# Minibinder substitutions against a Leptospira ATPase domain

The starting design was a 76-residue minibinder set against a histidine kinase-like ATPase domain protein from Leptospira vanthielii. All structures and binding outcomes here were computed, and none was measured.

Target sequence: MEPNTEKVVKIPNNLDSLSLVRQEVKTFLIDDFPLDAVGKVIFCIDEIVTNIIEHGFPNKTNSLIQVRMIKTSKDLKFIITDSGIPFDPTKKKSDTWKHLYESGSDGGFGLRSVKKIMTVEYKRLVAESLNELTLSYTRINR

Starting design: MDRSEEEILKEVRSKADEILREAKGSYKEAFKRVLKAAYEVMEEYGGELSDEFNIEMKMLLNEFRWLLRKKFAKEQ

The predicted pose of the binder on its target:
């Protein structure tokens, strides 16, 4: 059985709190993963959590976003849960660069790139009224 | 990523740095200017851009997103 290490971070659903998640992810990875992989994972987490904050709470309620981080010698997994409305970012169509510029959107512009870096799975936990996103990364170079 | 793509990234970074230095008003307006700069530089080159370039550009824009948010949070 392969041992794992786990950490859980909870933040309010606002962008000012996302810097804590970035710092915790970096600390969780920096001693075990190459710097370029750490940078790419932080980008993925930034994009996903920003998307949740920008789109998941249209009524601006005070809710928490939980980021569970799990690593083994080979694998890395992030399980991100939020109590927002049902919203599956993996179904969002990518905008062209022109559309991004014209709309001024700062959420979701990198979701297609996230899917090229990590495996992303969405699940709506109906009984709990939660969204769950699982991001997975296997230590395969590049 | 070829030299042209690296030059695009460098030019966008330079323009985004200037926008960051001079930013006024709101985070959202400043970031829109960064997106505009990136779009205009990419249009100027006109060529097909690789998947690797798209990832690198998005990571660059994400870094400026955070720098701008940090700047405007301090200035409240």
């Amino acid at each position: 059985m392969e041992p794992n290490t786990e950490k859980v971070v909870k933040i309010p659903n606002n962008l000012d709190s996302l810097s804590l998640v970035r710092q915790e992810v970096k600390t969780f990875l920096i001693d075990d993963f190459p710097l370029d992989a750490v940078g790419k994972v932080i980008f993925c987490i930034d994009e996903i959590v920003t998307n949740i904050i920008e789109h998941g709470f249209p009524n601006k309620t005070n809710s928490l976003i939980q980021v569970r981080m799990i690593k083994t010698s080979k694998d890395l997994k992030f399980i991100i849960t939020d109590s927002g409305i049902p919203f599956d970012p993996t179904k969002k169509k990518s905008d062209t660069w022109k559309h991004l510029y014209e709309s001024g959107s700062d959420g979701g512009f990198g979701l297609r790139s996230v899917k090229k870096i990590m495996t992303v799975e969405y699940k709506r936990l109906v009984a709990e009224s939660l969204n769950e996103l699982t991001l997975s990364y296997t230590r395969i170079n590049r | 990523m070829d030299r042209s793509e690296e030059e695009i990234l460098k030019e966008v970074r330079s323009k985004a740095d200037e926008i960051l230095r001079e930013a006024k008003g709101s985070y959202k307006e400043a970031f829109k200017r960064v997106l505009k700069a990136a779009y205009e530089v990419m249009e100027e080159y006109g060529g097909e851009l690789s998947d690797e370039f798209n990832i690198e550009m998005k990571m660059l824009l994400n870094e400026f997103r955070w720098l701008l948010r940090k700047k405007f949070a301090k200035e409240q």

Binder helix 2 lay along target W97, K98 and Y101 and the loop carrying G104, D106 and F109. Helix 3 also reached W97 and that loop, and crossed target F43, D46 and E47. Near its ends, binder D51 paired with target K116, and binder W66 rested against target L18 and R22.

Each round altered the parent, meaning the best design so far. Substitutions always refer to the binder.

## Round 1: I55F

Against the target, I55F made for a worse predicted binder. I55, on helix 3, had nestled against target I117, but the variant could not be placed reliably. The ring may have been too bulky for that spot.

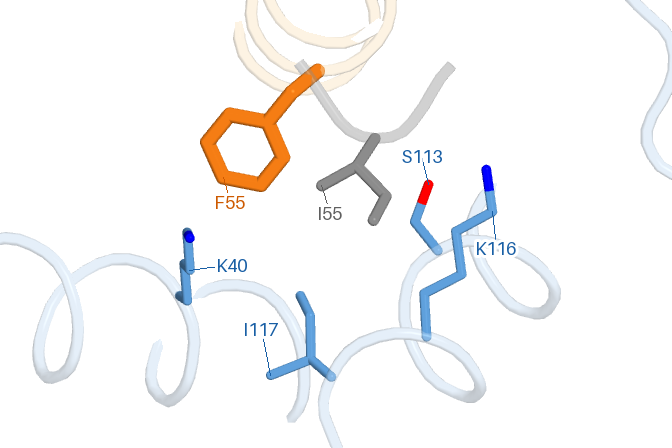
I55F near target K40, S113, K116 and I117, with the old side chain gray, the new one orange and target residues blue. Each close-up shows one of several predicted models, with close polar atoms joined by dashes; the text goes by what most predictions agree on, which may be fewer bonds.

## Round 2: Y39E and R65K

Y39E with R65K versus the parent: weaker, as modelled. Y39 had lain against target W97, K98 and Y101, while R65 had paired with target E47 and hydrogen-bonded to the D106 backbone. The variant's placement was uncertain. A carboxylate may suit the aromatic patch poorly, but neither substitution was isolated here.

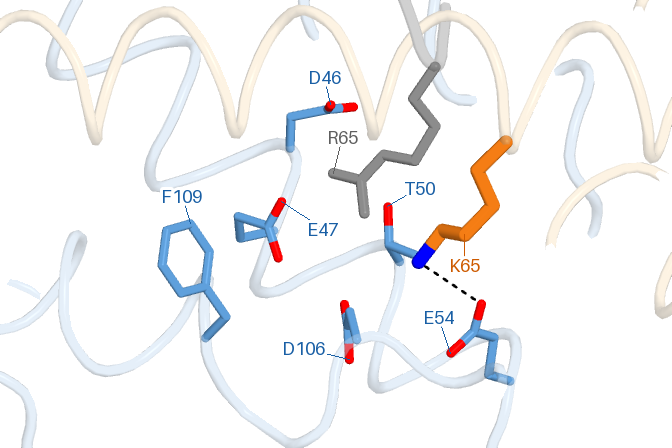
R65K near target D46, E47, T50 and D106.

## Round 3: M42Q and K58F

The predicted outcome for M42Q with K58F, relative to the parent, was a gain. Q42, on helix 2, kept methionine's contact with target W97. F58, on helix 3, gave up lysine's hydrogen bond to the target F109 backbone, retained F43, W97, F109 and G110, and added L100. A ring plausibly suited these aromatic surroundings better than a charge, though the credit belonged to the pair. Both were carried forward.

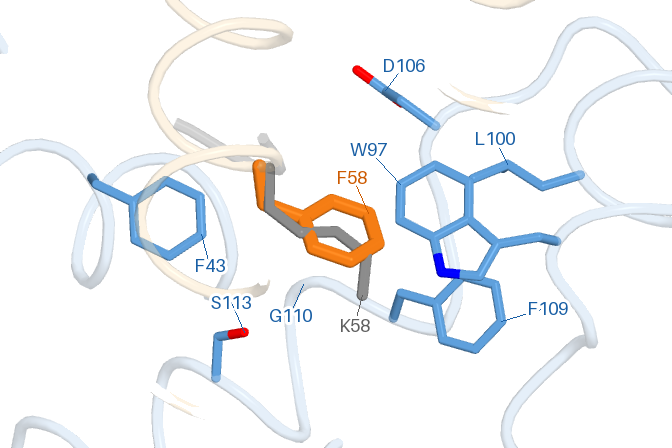
K58F among target F43, W97, L100 and F109.

## Round 4: D51R and W66F

The D51R and W66F variant was predicted to bind more weakly than the parent. No dependable arrangement emerged. Arginine put a positive charge where D51 had paired with target K116, and phenylalanine lacked the ring NH that W66 had offered target D46. Either could have mattered.

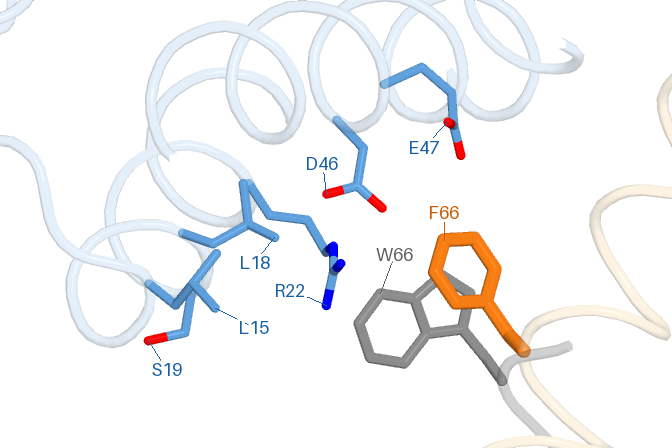
W66F near target L18, R22 and D46.

## Round 5: F31W

F31W was introduced on helix 2, and the computed outcome was essentially no change. F31 had touched target D106; W31 instead met G104 and F109 and hydrogen-bonded to the S105 backbone. Binder W66 lost its bond to target D46, so gains and losses may have cancelled. The parent stayed.

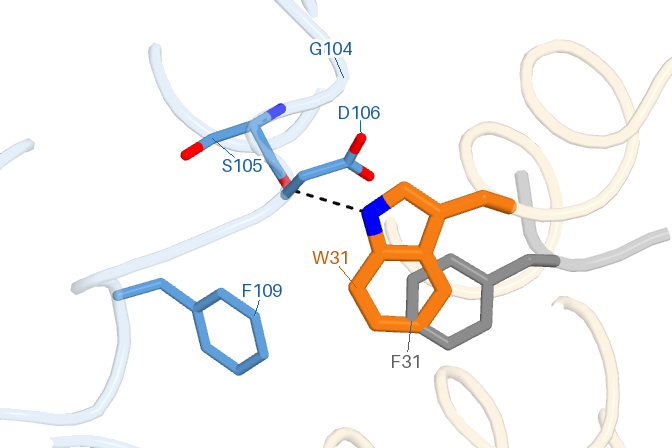
F31W beside target G104, S105, D106 and F109.

## Round 6: D51F

D51F made for a poorer binder in the prediction. Phenylalanine could not reproduce the salt bridge to target K116, and the complex was left unresolved. This lone substitution suggested that the start of helix 3 benefited from a negative charge.

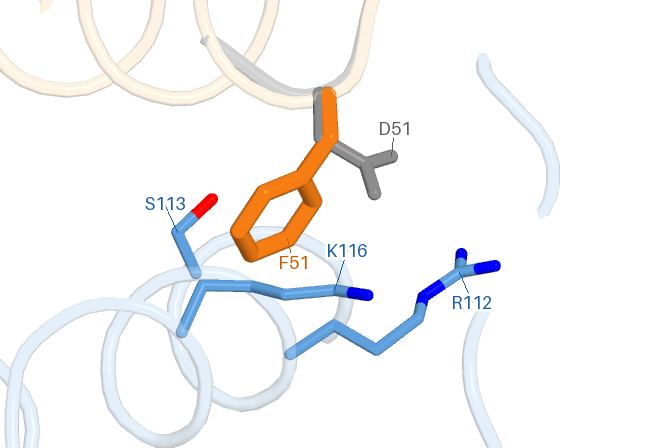
D51F laid onto the earlier design's pose, near target R112, S113 and K116.

## Round 7: Q42E and D51N

Q42E with D51N versus the parent: predicted weaker. Both preserved shape while altering charge, adding an acid beside target W97 and removing the one facing K116. With no trustworthy placement, the loss could not be apportioned, although it fitted the other replacements of D51.

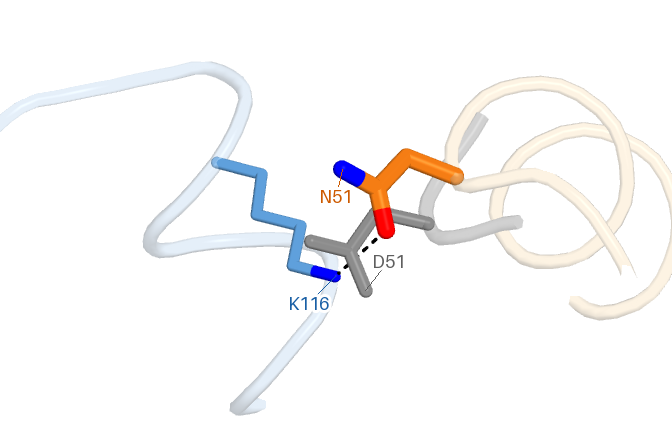
D51N near target K116.

## Round 8: L35N and R65Y

For L35N with R65Y, the modelled outcome against the parent was a wash. Position 35, on helix 2, moved from target G104 to W97 and Y101, hydrogen-bonding to W97. Y65 gave up the salt bridge that arginine now made with target D106 and only grazed L15. New polar contacts along helix 2 may have compensated. Neither substitution was kept.

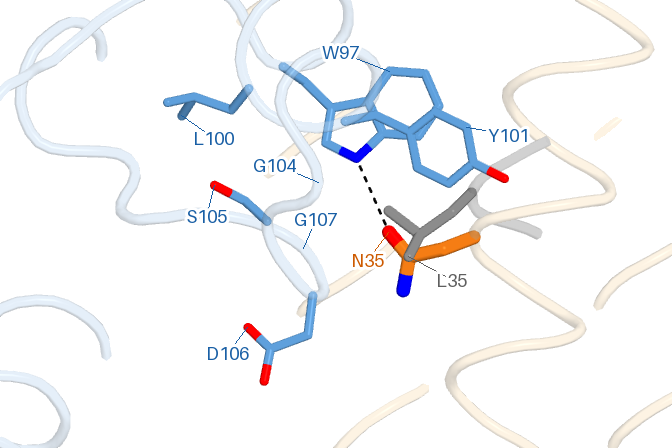
L35N near target W97, L100, Y101 and G104.

## Round 9: L61Y

The L61Y variant was expected to bind more weakly than the parent. Tyrosine, midway along helix 3, kept leucine's contact with target W97 and added F109. The contacts did not explain the loss.

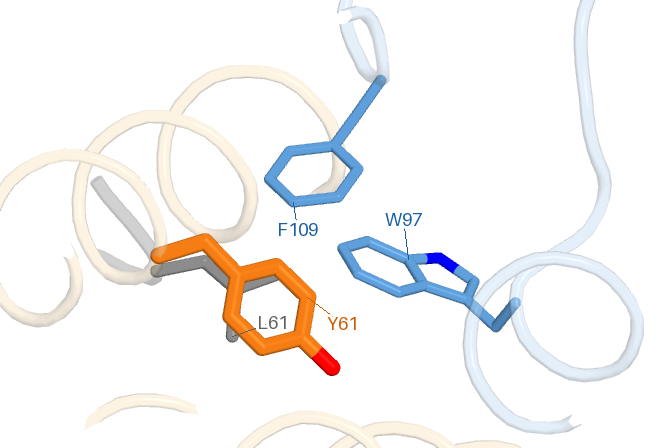
L61Y beside target W97 and F109.

## Round 10: Y39M and I55V

Y39M and I55V were made together, and predicted binding declined. M39 held only target Y101, letting go of W97 and K98. V55 still met target I117 and added S113, while binder M59 lost target G39. Thinner coverage of the helix 2 patch may have contributed, but the effects were inseparable.

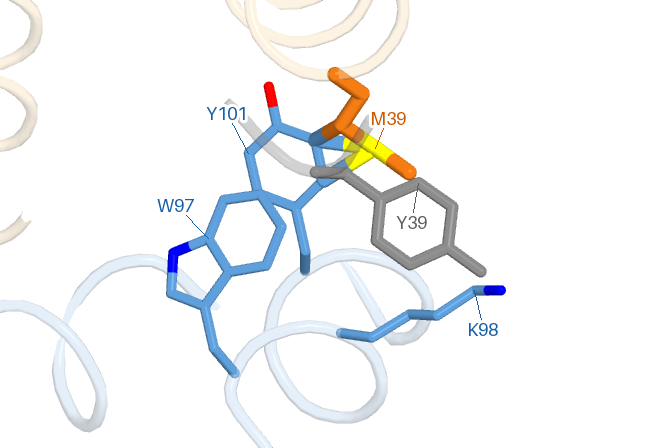
Y39M near target W97, K98 and Y101.

## Round 11: R65K

Against the target, R65K alone made for a better predicted binder. Arginine had paired with target D106. Lysine formed a salt bridge with D46 while touching D106 and hydrogen-bonding to its backbone, so its compact charged tip apparently linked the target's helix and loop. K65 was kept, and the result cast suspicion on Y39E in round 2, albeit in a different parent.

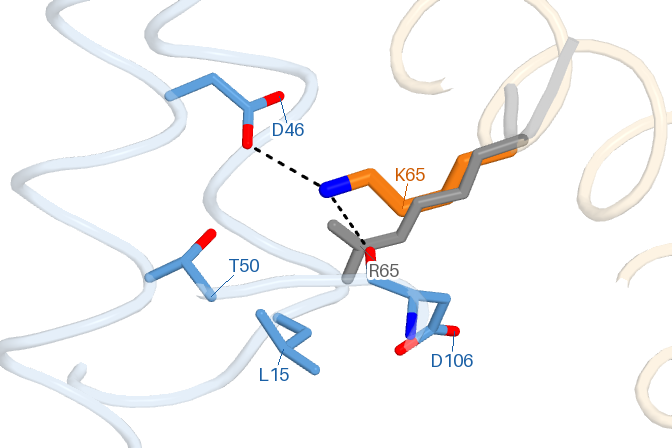
R65K near target D46, T50 and D106.

## Round 12: F31M

F31M versus the parent: about equivalent, by computation. Methionine kept target F109 but lost D106, and binder K32 picked up target G104. As with tryptophan, a different large hydrophobic side chain seemed tolerated here. F31 remained.

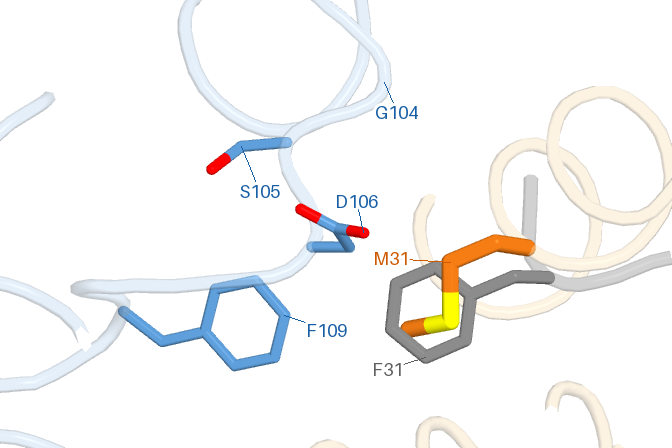
F31M beside target G104, D106 and F109.

## Round 13: N62Q

Compared with the parent, the predicted outcome for N62Q was a gain. On helix 3, asparagine had hydrogen-bonded to target R22 and D46. Glutamine bonded to R22, E47 and the F43 backbone while resting against F43 and D46. The extra methylene probably brought the amide within reach of these partners. Q62 joined the parent.

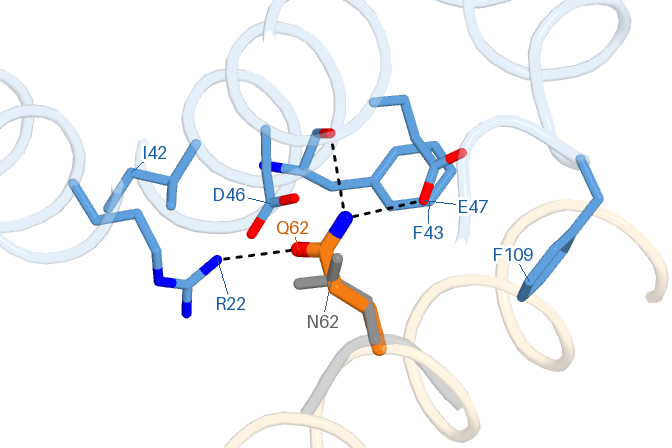
N62Q among target R22, F43, D46 and E47.

## Round 14: K36I and Q62I

The K36I and Q62I variant was predicted to bind far more weakly than the parent. It had no reliable placement. K36 had leaned on target Y101, and isoleucine at 62 could make none of glutamine's side-chain hydrogen bonds. Leaving those polar partners unsatisfied was a plausible cause, though K36I may have contributed.

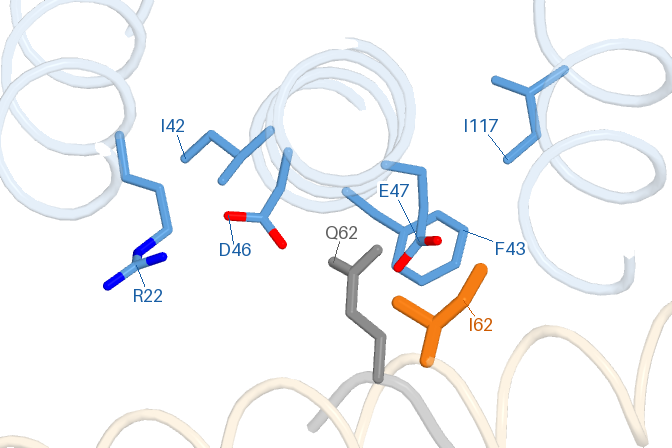
Q62I near target R22, F43, D46 and E47.

## Round 15: M59Y

M59Y was introduced on helix 3, and computed binding fell sharply. Methionine had fitted against target G39, K40 and F43, whereas the variant's position was indeterminate. A rigid ring may have been unable to lie so close to that helix.

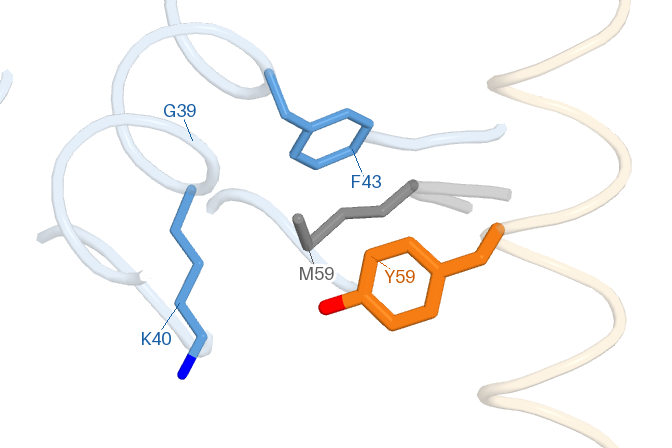
M59Y near target G39, K40 and F43.

## Round 16: K28R and Y39I

K28R with Y39I made for a better binder in the model. On helix 2, R28 kept lysine's hydrogen bond to the target G104 backbone and added a salt bridge to D106. Position 39 shifted from target W97 to K98 and Y101, while binder F53 and N54 gained contact with W97. Charge pairing, repacking or both could have helped. Both substitutions were retained.

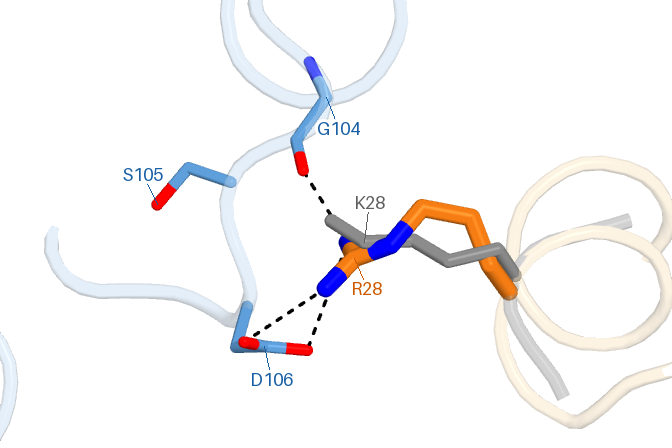
K28R beside target G104, S105 and D106.

## Round 17: L49A and Q62Y

L49A with Q62Y versus the parent: much weaker, as predicted. Loop position 49 had no persistent target contact either way. Y62 hydrogen-bonded to target D46 and reached F109, but forfeited the bonds to R22, E47 and the F43 backbone. Binder R69 also lost its salt bridge to target D16. Q62Y seemed the likelier cause, although L49A might have affected the binder's fold.

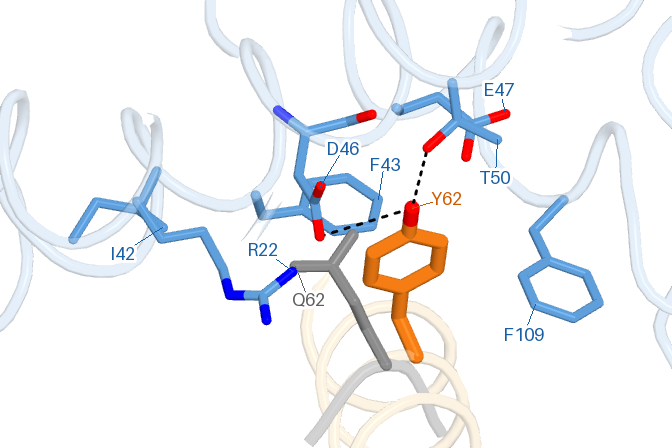
Q62Y among target R22, F43, D46, E47 and F109.

## Round 18: F58A

The computed outcome for F58A, relative to the parent, was a large loss. Alanine retained only target F43, abandoning T96, W97, F109 and G110. Binder Q42 lost its hydrogen bond to W97, and K65 its salt bridge to D46. The ring had apparently both filled the site and steadied surrounding contacts.

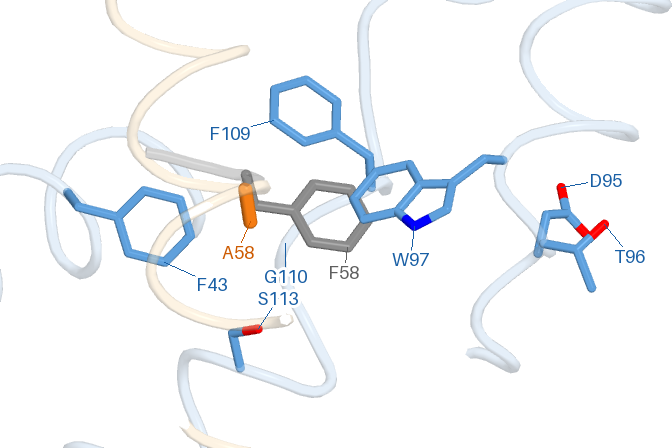
F58A among target F43, T96, W97, F109 and G110.

## The final design

The best design was the round 16 variant, carrying K28R, Y39I, M42Q, K58F, N62Q and R65K. It was predicted to bind far better than the start, with a confidently modelled interface.

Final sequence: MDRSEEEILKEVRSKADEILREAKGSYREAFKRVLKAAIEVQEEYGGELSDEFNIEMFMLLQEFKWLLRKKFAKEQ

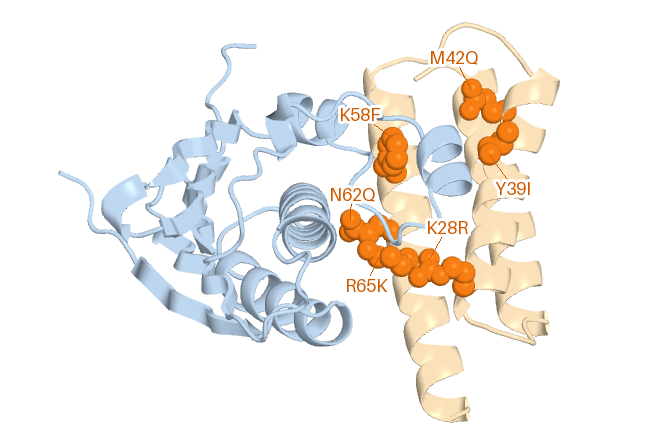
The final complex, with the target pale blue, the binder pale orange and side chains that differ from the start as orange spheres.

## What the predictions favor against this target

The predictions favored a binder anchored by helix 3, with phenylalanine at 58 filling the space among target F43, W97 and F109. Beside it, they preferred glutamine at 62 for target R22, E47 and the F43 backbone, and lysine at 65 between target D46 and D106. Aspartate at 51, facing target R112 and K116, outperformed every variant that replaced it.

On helix 2, the favored design placed R28 by target D106, I39 against K98 and Y101, and neutral Q42 on W97, although each arrived in a pair. Position 31 accepted phenylalanine, tryptophan or methionine.

The predictions argued against shrinking F58 to alanine, removing the acid at 51, or swapping I55, M59 or L61 for the aromatic residues tried. On paired evidence only, they also disfavored isoleucine or tyrosine at 62 and glutamate at 39 or 42. Additional contacts alone did not ensure better predicted binding.